Substitutions in a nanobody against a Gemella FeS cluster biogenesis domain-containing protein

The nanobody covers a surface made of a helix, several strands and neighbouring loops on its target, an FeS cluster biogenesis domain-containing protein from Gemella. This surface mixes nonpolar side chains with acidic ones and accessible backbone.

Target sequence: MANTDNQLILITDVAVGKFQEMLFDADKRDSYLKISIALEGTQMHYAIDIKDELEDGDKVLNFGDLKVLVNEEDELLLKGLEIDYVQDEYGSEFTLHNPNMIEIYDDEDGGCCGNGCCCG

Starting nanobody: QVQLVESGGGLVQAGGSLRLSCAASGRISSIDHMGWFRQAPGKEREFVAAINLSGGRTYYADSVKGRFTISRDNAKNTVYLQMNSLKPEDTAVYYCAAFYAFRTSNPREYRLPYWGQGTQVTVSS

Computed backbone of the complex, before any changes:
């Protein structure tokens, strides 16, 4: 069956399964996975949180039994986001890619947290 | 839920070595990375090292590259941080973390960490 071309975000079946495992391990399997945009200075990054309740403007997207929240204020920036779970010779992890959003950055020295870390 | 138990901290002279351990238990099937963060008094918590549990890829902060080595024992669900050539500036509470890494265009990020209780490392001159 052809899927709708207007899906806000794409989450692969593998990634859906991994998110469900994550929620189960956190004892939150009935909770929502909220995806949002956060700004740190001039850089945008994705934020993923577990939420128990909807907030004003939240839209529910269903991926099987996985329930995902996207707030209407983030909708345009999140449109086209693709989430996968990949495995290569270095291991397994989630990937996030949005072909419709231009992630313009200089290749500057001193990235934020270095290899595999976050700012925080 | 995931539980993390650190051990191996203590007092050591500058130039010495310590090995930290962190054992994970509970519902651990979904976690993909484990690692170490540290927090010195009056400073923010900072990344030290991490390892991808399935593939073994390792990551280090610039301040510890060449001196610290992270490793894993999957049979025991345990990661280790071998800390060599210790300096007084390595003095901190070291926290084990288990987390999900997210590869993005730039920068690389992780989310939803579980934290241990922390173990004190003190390096005297």
């Amino acid at each position: 069956m052809a899927n709708t071309d207007n899906q806000l975000i794409l989450i692969t079946d593998v990634a859906v399964g991994k998110f469900q495992e994550m929620l189960f391990d956190a004892d939150k399997r009935d909770s929502y996975l909220k995806i949002s945009i956060a700004l740190e200075g001039t850089q945008m990054h994705y934020a993923i949180d577990i939420k128990d309740e909807l907030e004003d403007g939240d839209k529910v997207l269903n991926f099987g039994d996985l329930k995902v929240l996207v707030n209407e204020e983030d909708e345009l920036l999140l449109k086209g986001l693709e989430i996968d779970y990949v495995q290569d010779e270095y291991g397994s992890e989630f990937t996030l890619h949005n072909p419709n959003m231009i992630e313009i950055y200089d290749d500057e020295d001193g990235g934020c947290c270095g290899n595999g870390c976050c700012c925080g | 839920q995931v539980q993390l138990v650190e051990s191996g901290g203590g007092l050591v002279q500058a130039g010495g070595s310590l090995r930290l351990s962190c054992a994970a238990s509970g519902r651990i099937s979904s976690i993909d990375h484990m690692g170490w963060f540290r927090q010195a008094p009056g400073k923010e918590r900072e990344f030290v090292a991490a390892i991808n549990l399935s593939g073994g890829r390792t990551y280090y902060a610039d301040s510890v590259k060449g001196r610290f080595t992270i490793s894993r024992d999957n049979a025991k669900n345990t990661v280790y941080l071998q800390m060599n050539s210790l300096k007084p500036e390595d003095t901190a509470v070291y926290y084990c973390a288990a987390f999900y890494a997210f590869r993005t265009s730039n920068p690389r990020e992780y989310r939803l960490p579980y934290w241990g209780q922390g173990t004190q490392v003190t390096v005297s001159s």

At the outset, CDR1 meets the target's helix around E21 and D25, CDR2 lies against Y90 to S92, and CDR3 pairs with the strand carrying F94 and L96. All structures, and all verdicts on whether binding grows, shrinks or holds, come from computation rather than measurement. Each design makes substitutions in the running best, initially the starting nanobody.

1. What does S30G do in CDR1? Prediction: It is predicted to weaken binding. The serine rests against target E21 and hydrogen-bonds to D25 through both side chain and backbone. The variant cannot be placed reliably, but losing the hydroxyl and loosening the loop are plausible costs.

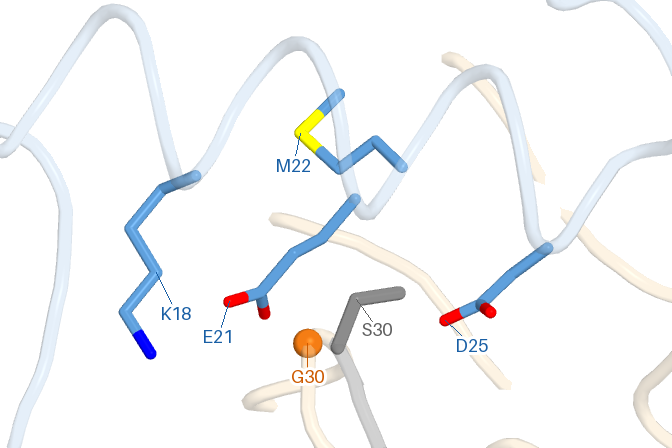
S30G is shown with the old side chain in gray, the new residue in orange and target K18, E21, M22 and D25 in blue. In every panel, a dashed line is a polar contact in that particular model; the discussion ignores those that don't recur across predictions.

2. How does D32K in CDR1 fare with Y110V in CDR3? Prediction: Predicted affinity falls. D32K reverses a charge near target Y85 and E93, while Y110V removes a ring lying against target C117 and C118. No dependable model of the complex emerges, and either substitution could be responsible.

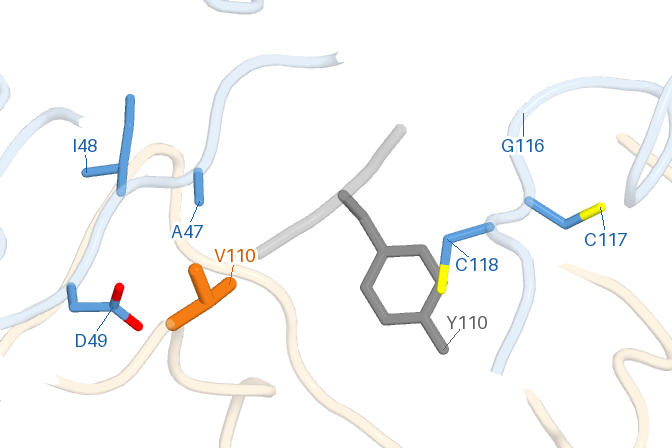
Y110V is overlaid on the earlier pose beside target I48, C117 and C118.

3. What if D32K is paired with L112F in CDR3? Prediction: This design is predicted to bind worse. The leucine sits against target M22, D49 and I50, where a rigid ring might fit poorly. The new contacts are uncertain, however, and D32K, shared with the previous design, may be the cause.

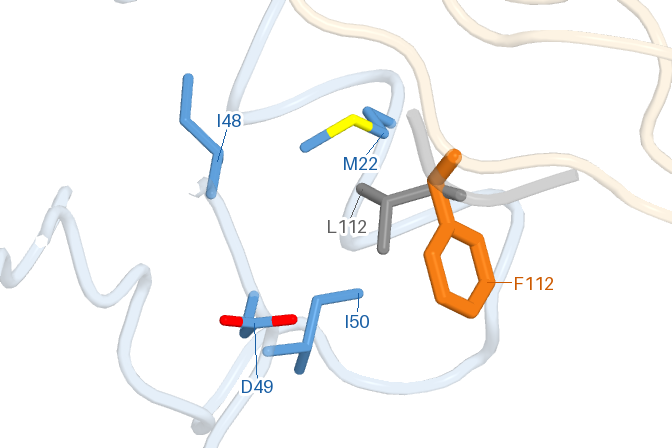
L112F is overlaid on the earlier pose beside target M22, D49 and I50.

4. What follows from G55K in CDR2? Prediction: Predicted affinity is lower. The glycine just grazes the target's E89 to G91 loop. Where the lysine would sit is unresolved, but this CDR2 turn may depend on backbone angles that glycine adopts most easily.

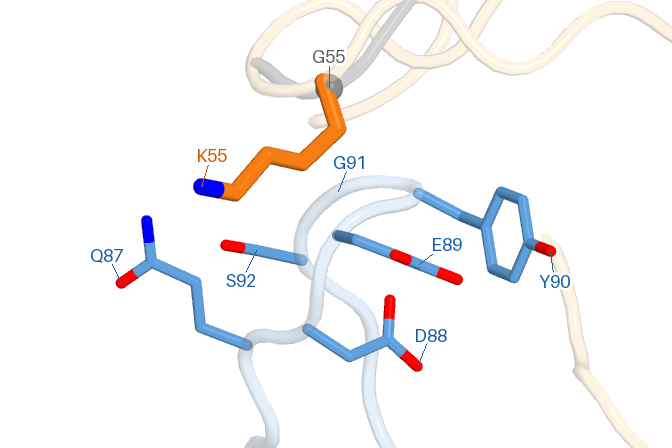
G55K is superimposed on the earlier pose near target E89, Y90 and G91.

5. What happens with S29A in CDR1 plus E109F and L112H in CDR3? Prediction: Predicted affinity rises, making this the running best. The nanobody shifts, and position 109 trades a hydrogen bond and packing with target H45 for contact with Y46, I48 and C112, a largely nonpolar patch suited to phenylalanine. The backbone of A29 bonds to target D25, while H112 makes no consistent contact in this model. The new ring may drive the gain, but it is not tested alone.

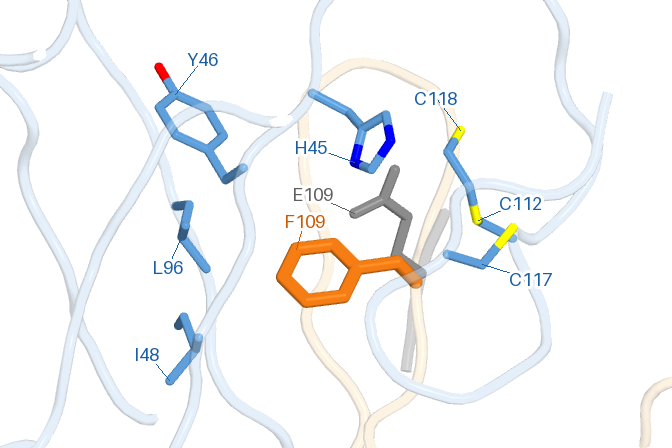
E109F is shown with target H45, Y46, I48 and C112.

6. How do G55R and R57N together affect CDR2? Prediction: They are predicted to weaken binding greatly. One puts a bulky side chain in the turn, and the other removes an arginine resting on the ring of target Y90. Both could hurt, and there is no trustworthy pose to interpret.

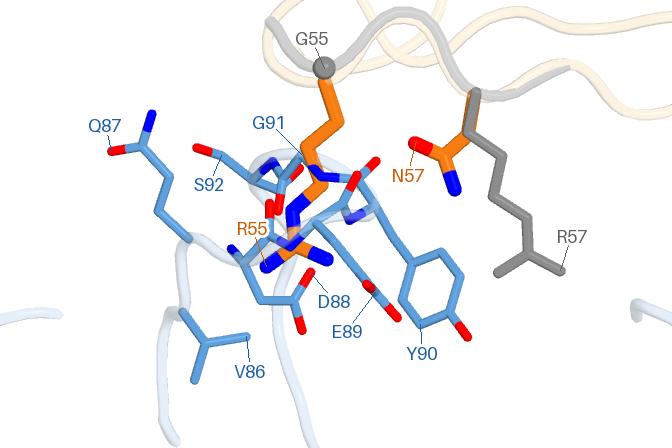
G55R and R57N are laid onto the earlier pose near target E89, Y90 and G91.

7. What comes of H33Y in CDR1 with the reversions F109E and H112L? Prediction: Predicted affinity falls sharply. The nanobody gives up the ring that meets target Y46 and I48, and enlarges a residue that only brushes target S92 and E93. Its placement is uncertain, so blaming the lost ring remains an inference.

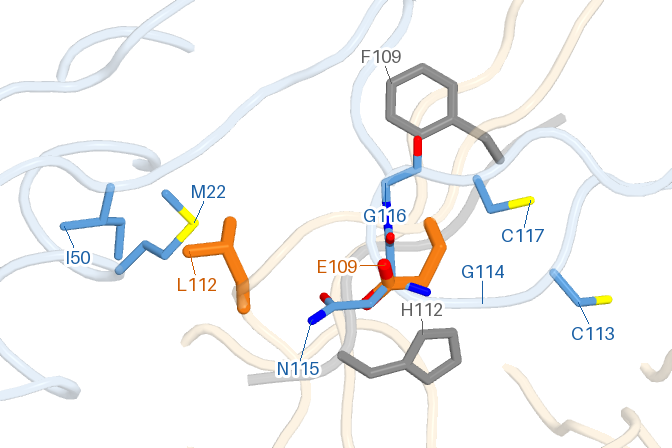
H112L and F109E are laid onto the earlier pose with target M22, I50 and C113 to C117.

8. What is the effect of S54F in CDR2? Prediction: The nanobody is predicted to bind worse. The serine hydroxyl hydrogen-bonds to the backbone of target S92. A phenylalanine side chain cannot do this and needs more room, either of which could explain the result, though its contacts cannot be assigned.

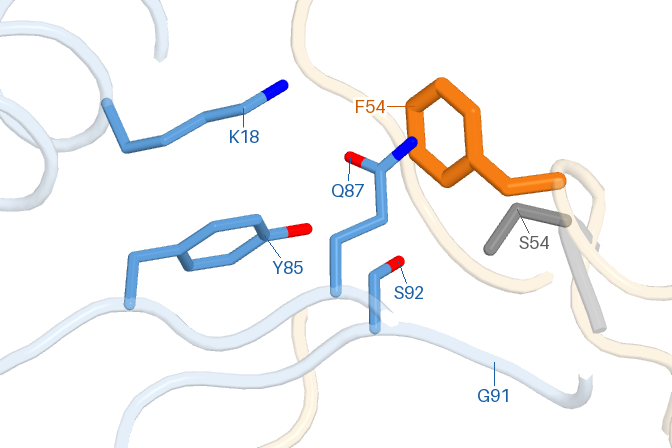
S54F is shown near target Y85, G91 and S92.

9. How do A101L and P107G in CDR3 change matters? Prediction: Predicted affinity is much higher, and both join the running best. Position 101 keeps its backbone pairing with target F94, and the nanobody's Y100 regains contact with that residue. Position 107 leaves target Y105 and only skims D106. A more flexible loop may settle better, but these modest contact changes do not explain so large a gain.

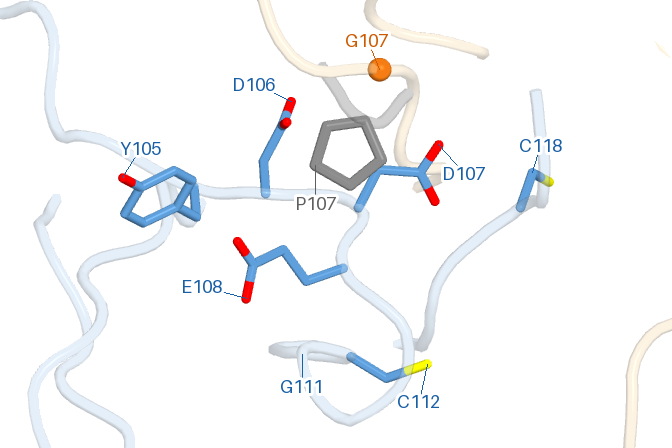
P107G is shown beside target Y105 and D106.

10. What does N52A do in CDR2? Prediction: Predicted affinity is about the same, and the running best keeps N52. Alanine loses the packing on target G91 and the hydrogen bond to the S92 backbone. New backbone bonds, from nanobody S54 to target G91 and nanobody G56 to target Y90, may compensate.

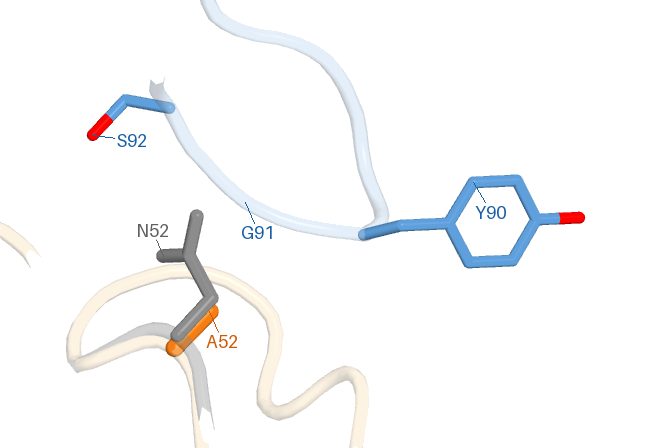
N52A is shown with target Y90, G91 and S92.

11. How does S30R in CDR1 fare? Prediction: Predicted affinity falls steeply. Arginine forms a salt bridge with target D25, but the serine's side-chain and backbone hydrogen bonds to that residue disappear. Together with S30G, this suggests that the helix suits a small hydrogen-bonding side chain here.

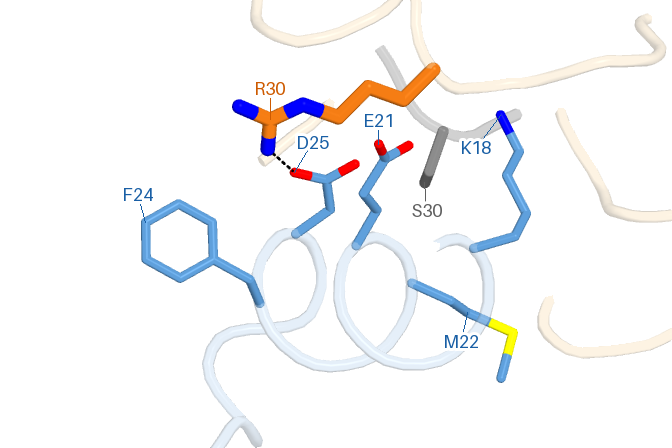
S30R is shown against target K18, E21 and D25.

12. What results from R111G in CDR3? Prediction: It is predicted to strengthen binding and enters the running best. Arginine's hydrogen bonds to the backbone of target Y46, I48 and G116 vanish, as do the contacts of nanobody H112 with target I48 and D49. In exchange, nanobody F109 meets target I48, framework F47 meets target C117, and nanobody R27 forms a salt bridge with target D27. Glycine may let the rest of the interface seat more comfortably.

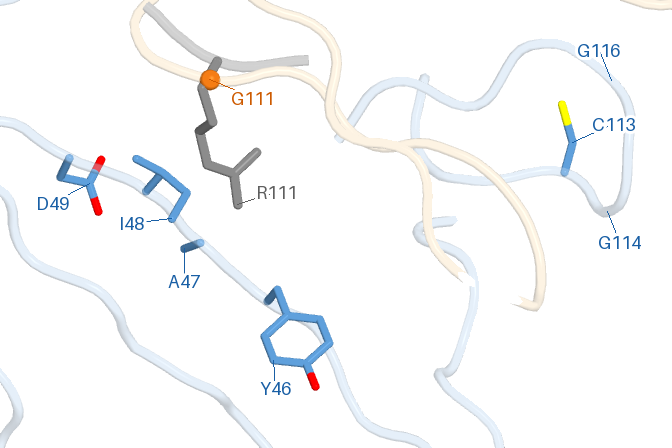
R111G is shown with target Y46, I48 and G116.

13. What if R57E in CDR2 accompanies F109H and G111A in CDR3? Prediction: The design is predicted to bind far worse. E57 still lies on target Y90, and A111 loses only a glancing contact. The more polar H109 abandons target Y46, I48 and L96 and merely brushes H45, which seems the likeliest of the three causes.

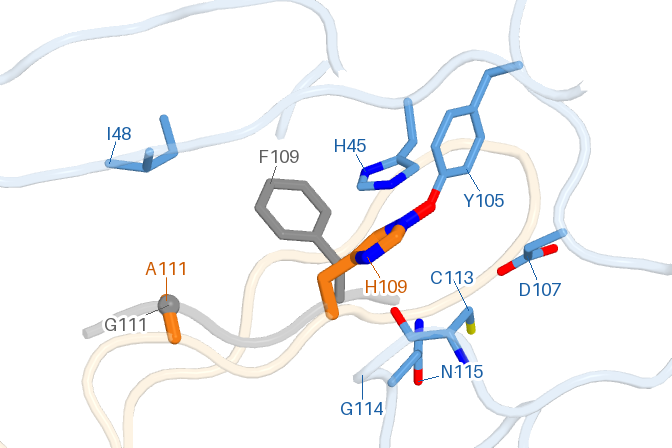
F109H and G111A are shown near target H45 and I48.

14. What does G55N do in the CDR2 turn? Prediction: Predicted affinity is lower. Asparagine adds a hydrogen bond to the backbone of target E89 and touches G91, while framework F47 parts from target C117. The added contacts may not repay the strain of replacing glycine.

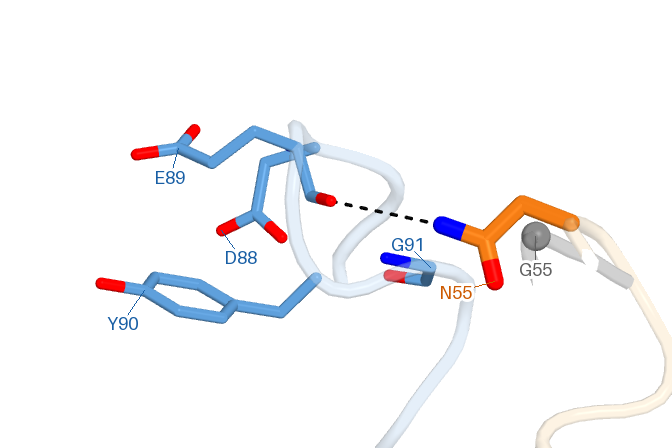
G55N is shown beside target E89, Y90 and G91.

15. How does the smaller substitution G55A compare with the running best? Prediction: It is predicted to weaken binding. The methyl group reaches target Y90, and framework F47 again loses target C117. Since even alanine carries a cost, backbone shape probably matters more here than side-chain chemistry.

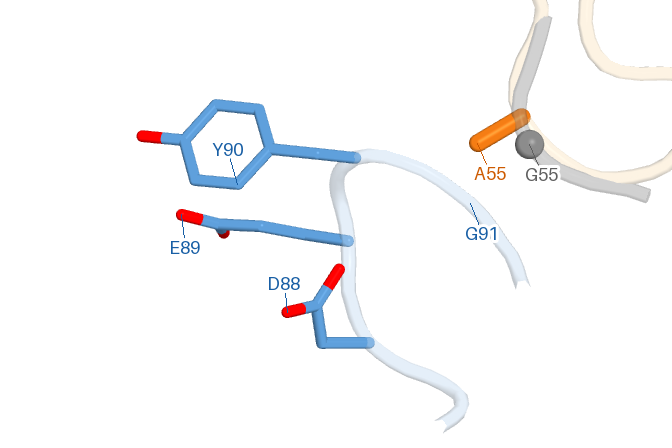
G55A is shown beside target D88 to G91.

16. What follows from I28H and A29N in CDR1 with H112V in CDR3? Prediction: Predicted affinity is essentially unchanged, and the running best stands. Position 28 still grazes target D25, position 29 bonds to it through the backbone, and valine covers target M22 and I50 as histidine does. These contacts appear to depend little on the exact side chain.

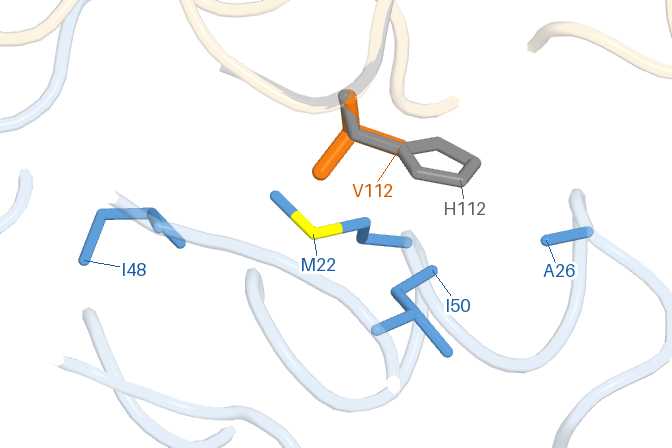
H112V is shown with target M22 and I50.

17. What do R103K and F109N do in CDR3? Prediction: Predicted affinity is far lower. Lysine preserves the backbone pairing with target F94 and L96 but loses the E93 salt bridge and T95 contact. The small, polar N109 no longer nestles against target Y46, I48 and L96, and the nanobody shifts. Either loss could matter.

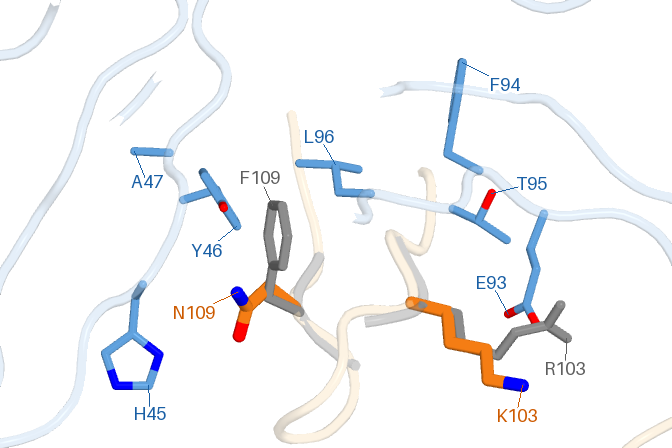
R103K and F109N are shown with target Y46, E93, T95 and L96.

Design 12 is the best overall and is predicted to bind far better than the start, with a confidently modelled interface. It carries S29A, A101L, P107G, E109F, R111G and L112H.

Final sequence: QVQLVESGGGLVQAGGSLRLSCAASGRIASIDHMGWFRQAPGKEREFVAAINLSGGRTYYADSVKGRFTISRDNAKNTVYLQMNSLKPEDTAVYYCAAFYLFRTSNGRFYGHPYWGQGTQVTVSS

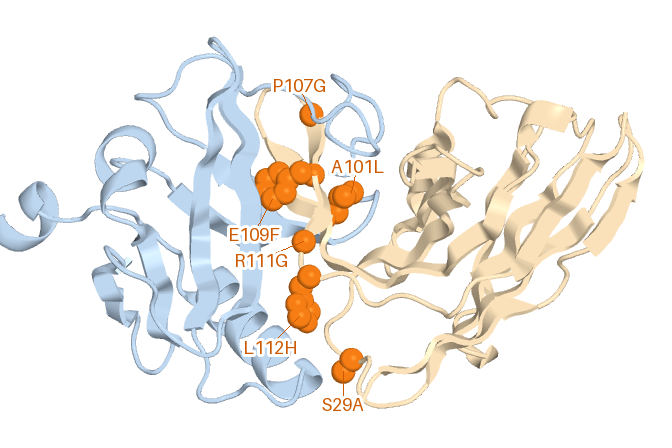
The whole final complex shows the target in pale blue and the nanobody in pale orange, with side chains that differ from the start as orange spheres.

The predictions favor a CDR3 whose backbone at 101 and 103 pairs with target F94 and L96, while aromatic Y100, F102 and F109 cover the target's nonpolar surface around M22, Y46, I48, F94 and L96. They also favor arginine at 103 facing target E93, glycine at 111, and L101 with G107, although only 111 is tested alone. Outside CDR3, they prefer serines at 30 and 54 for hydrogen bonds to target D25 and S92, and glycine at 55. Nanobody positions 28, 29, 52 and 112 appear more tolerant. The substitutions to avoid are those that add a side chain at 55, put bulk at 30 or 54, strip the hydroxyl from 30 or, probably, make 109 polar.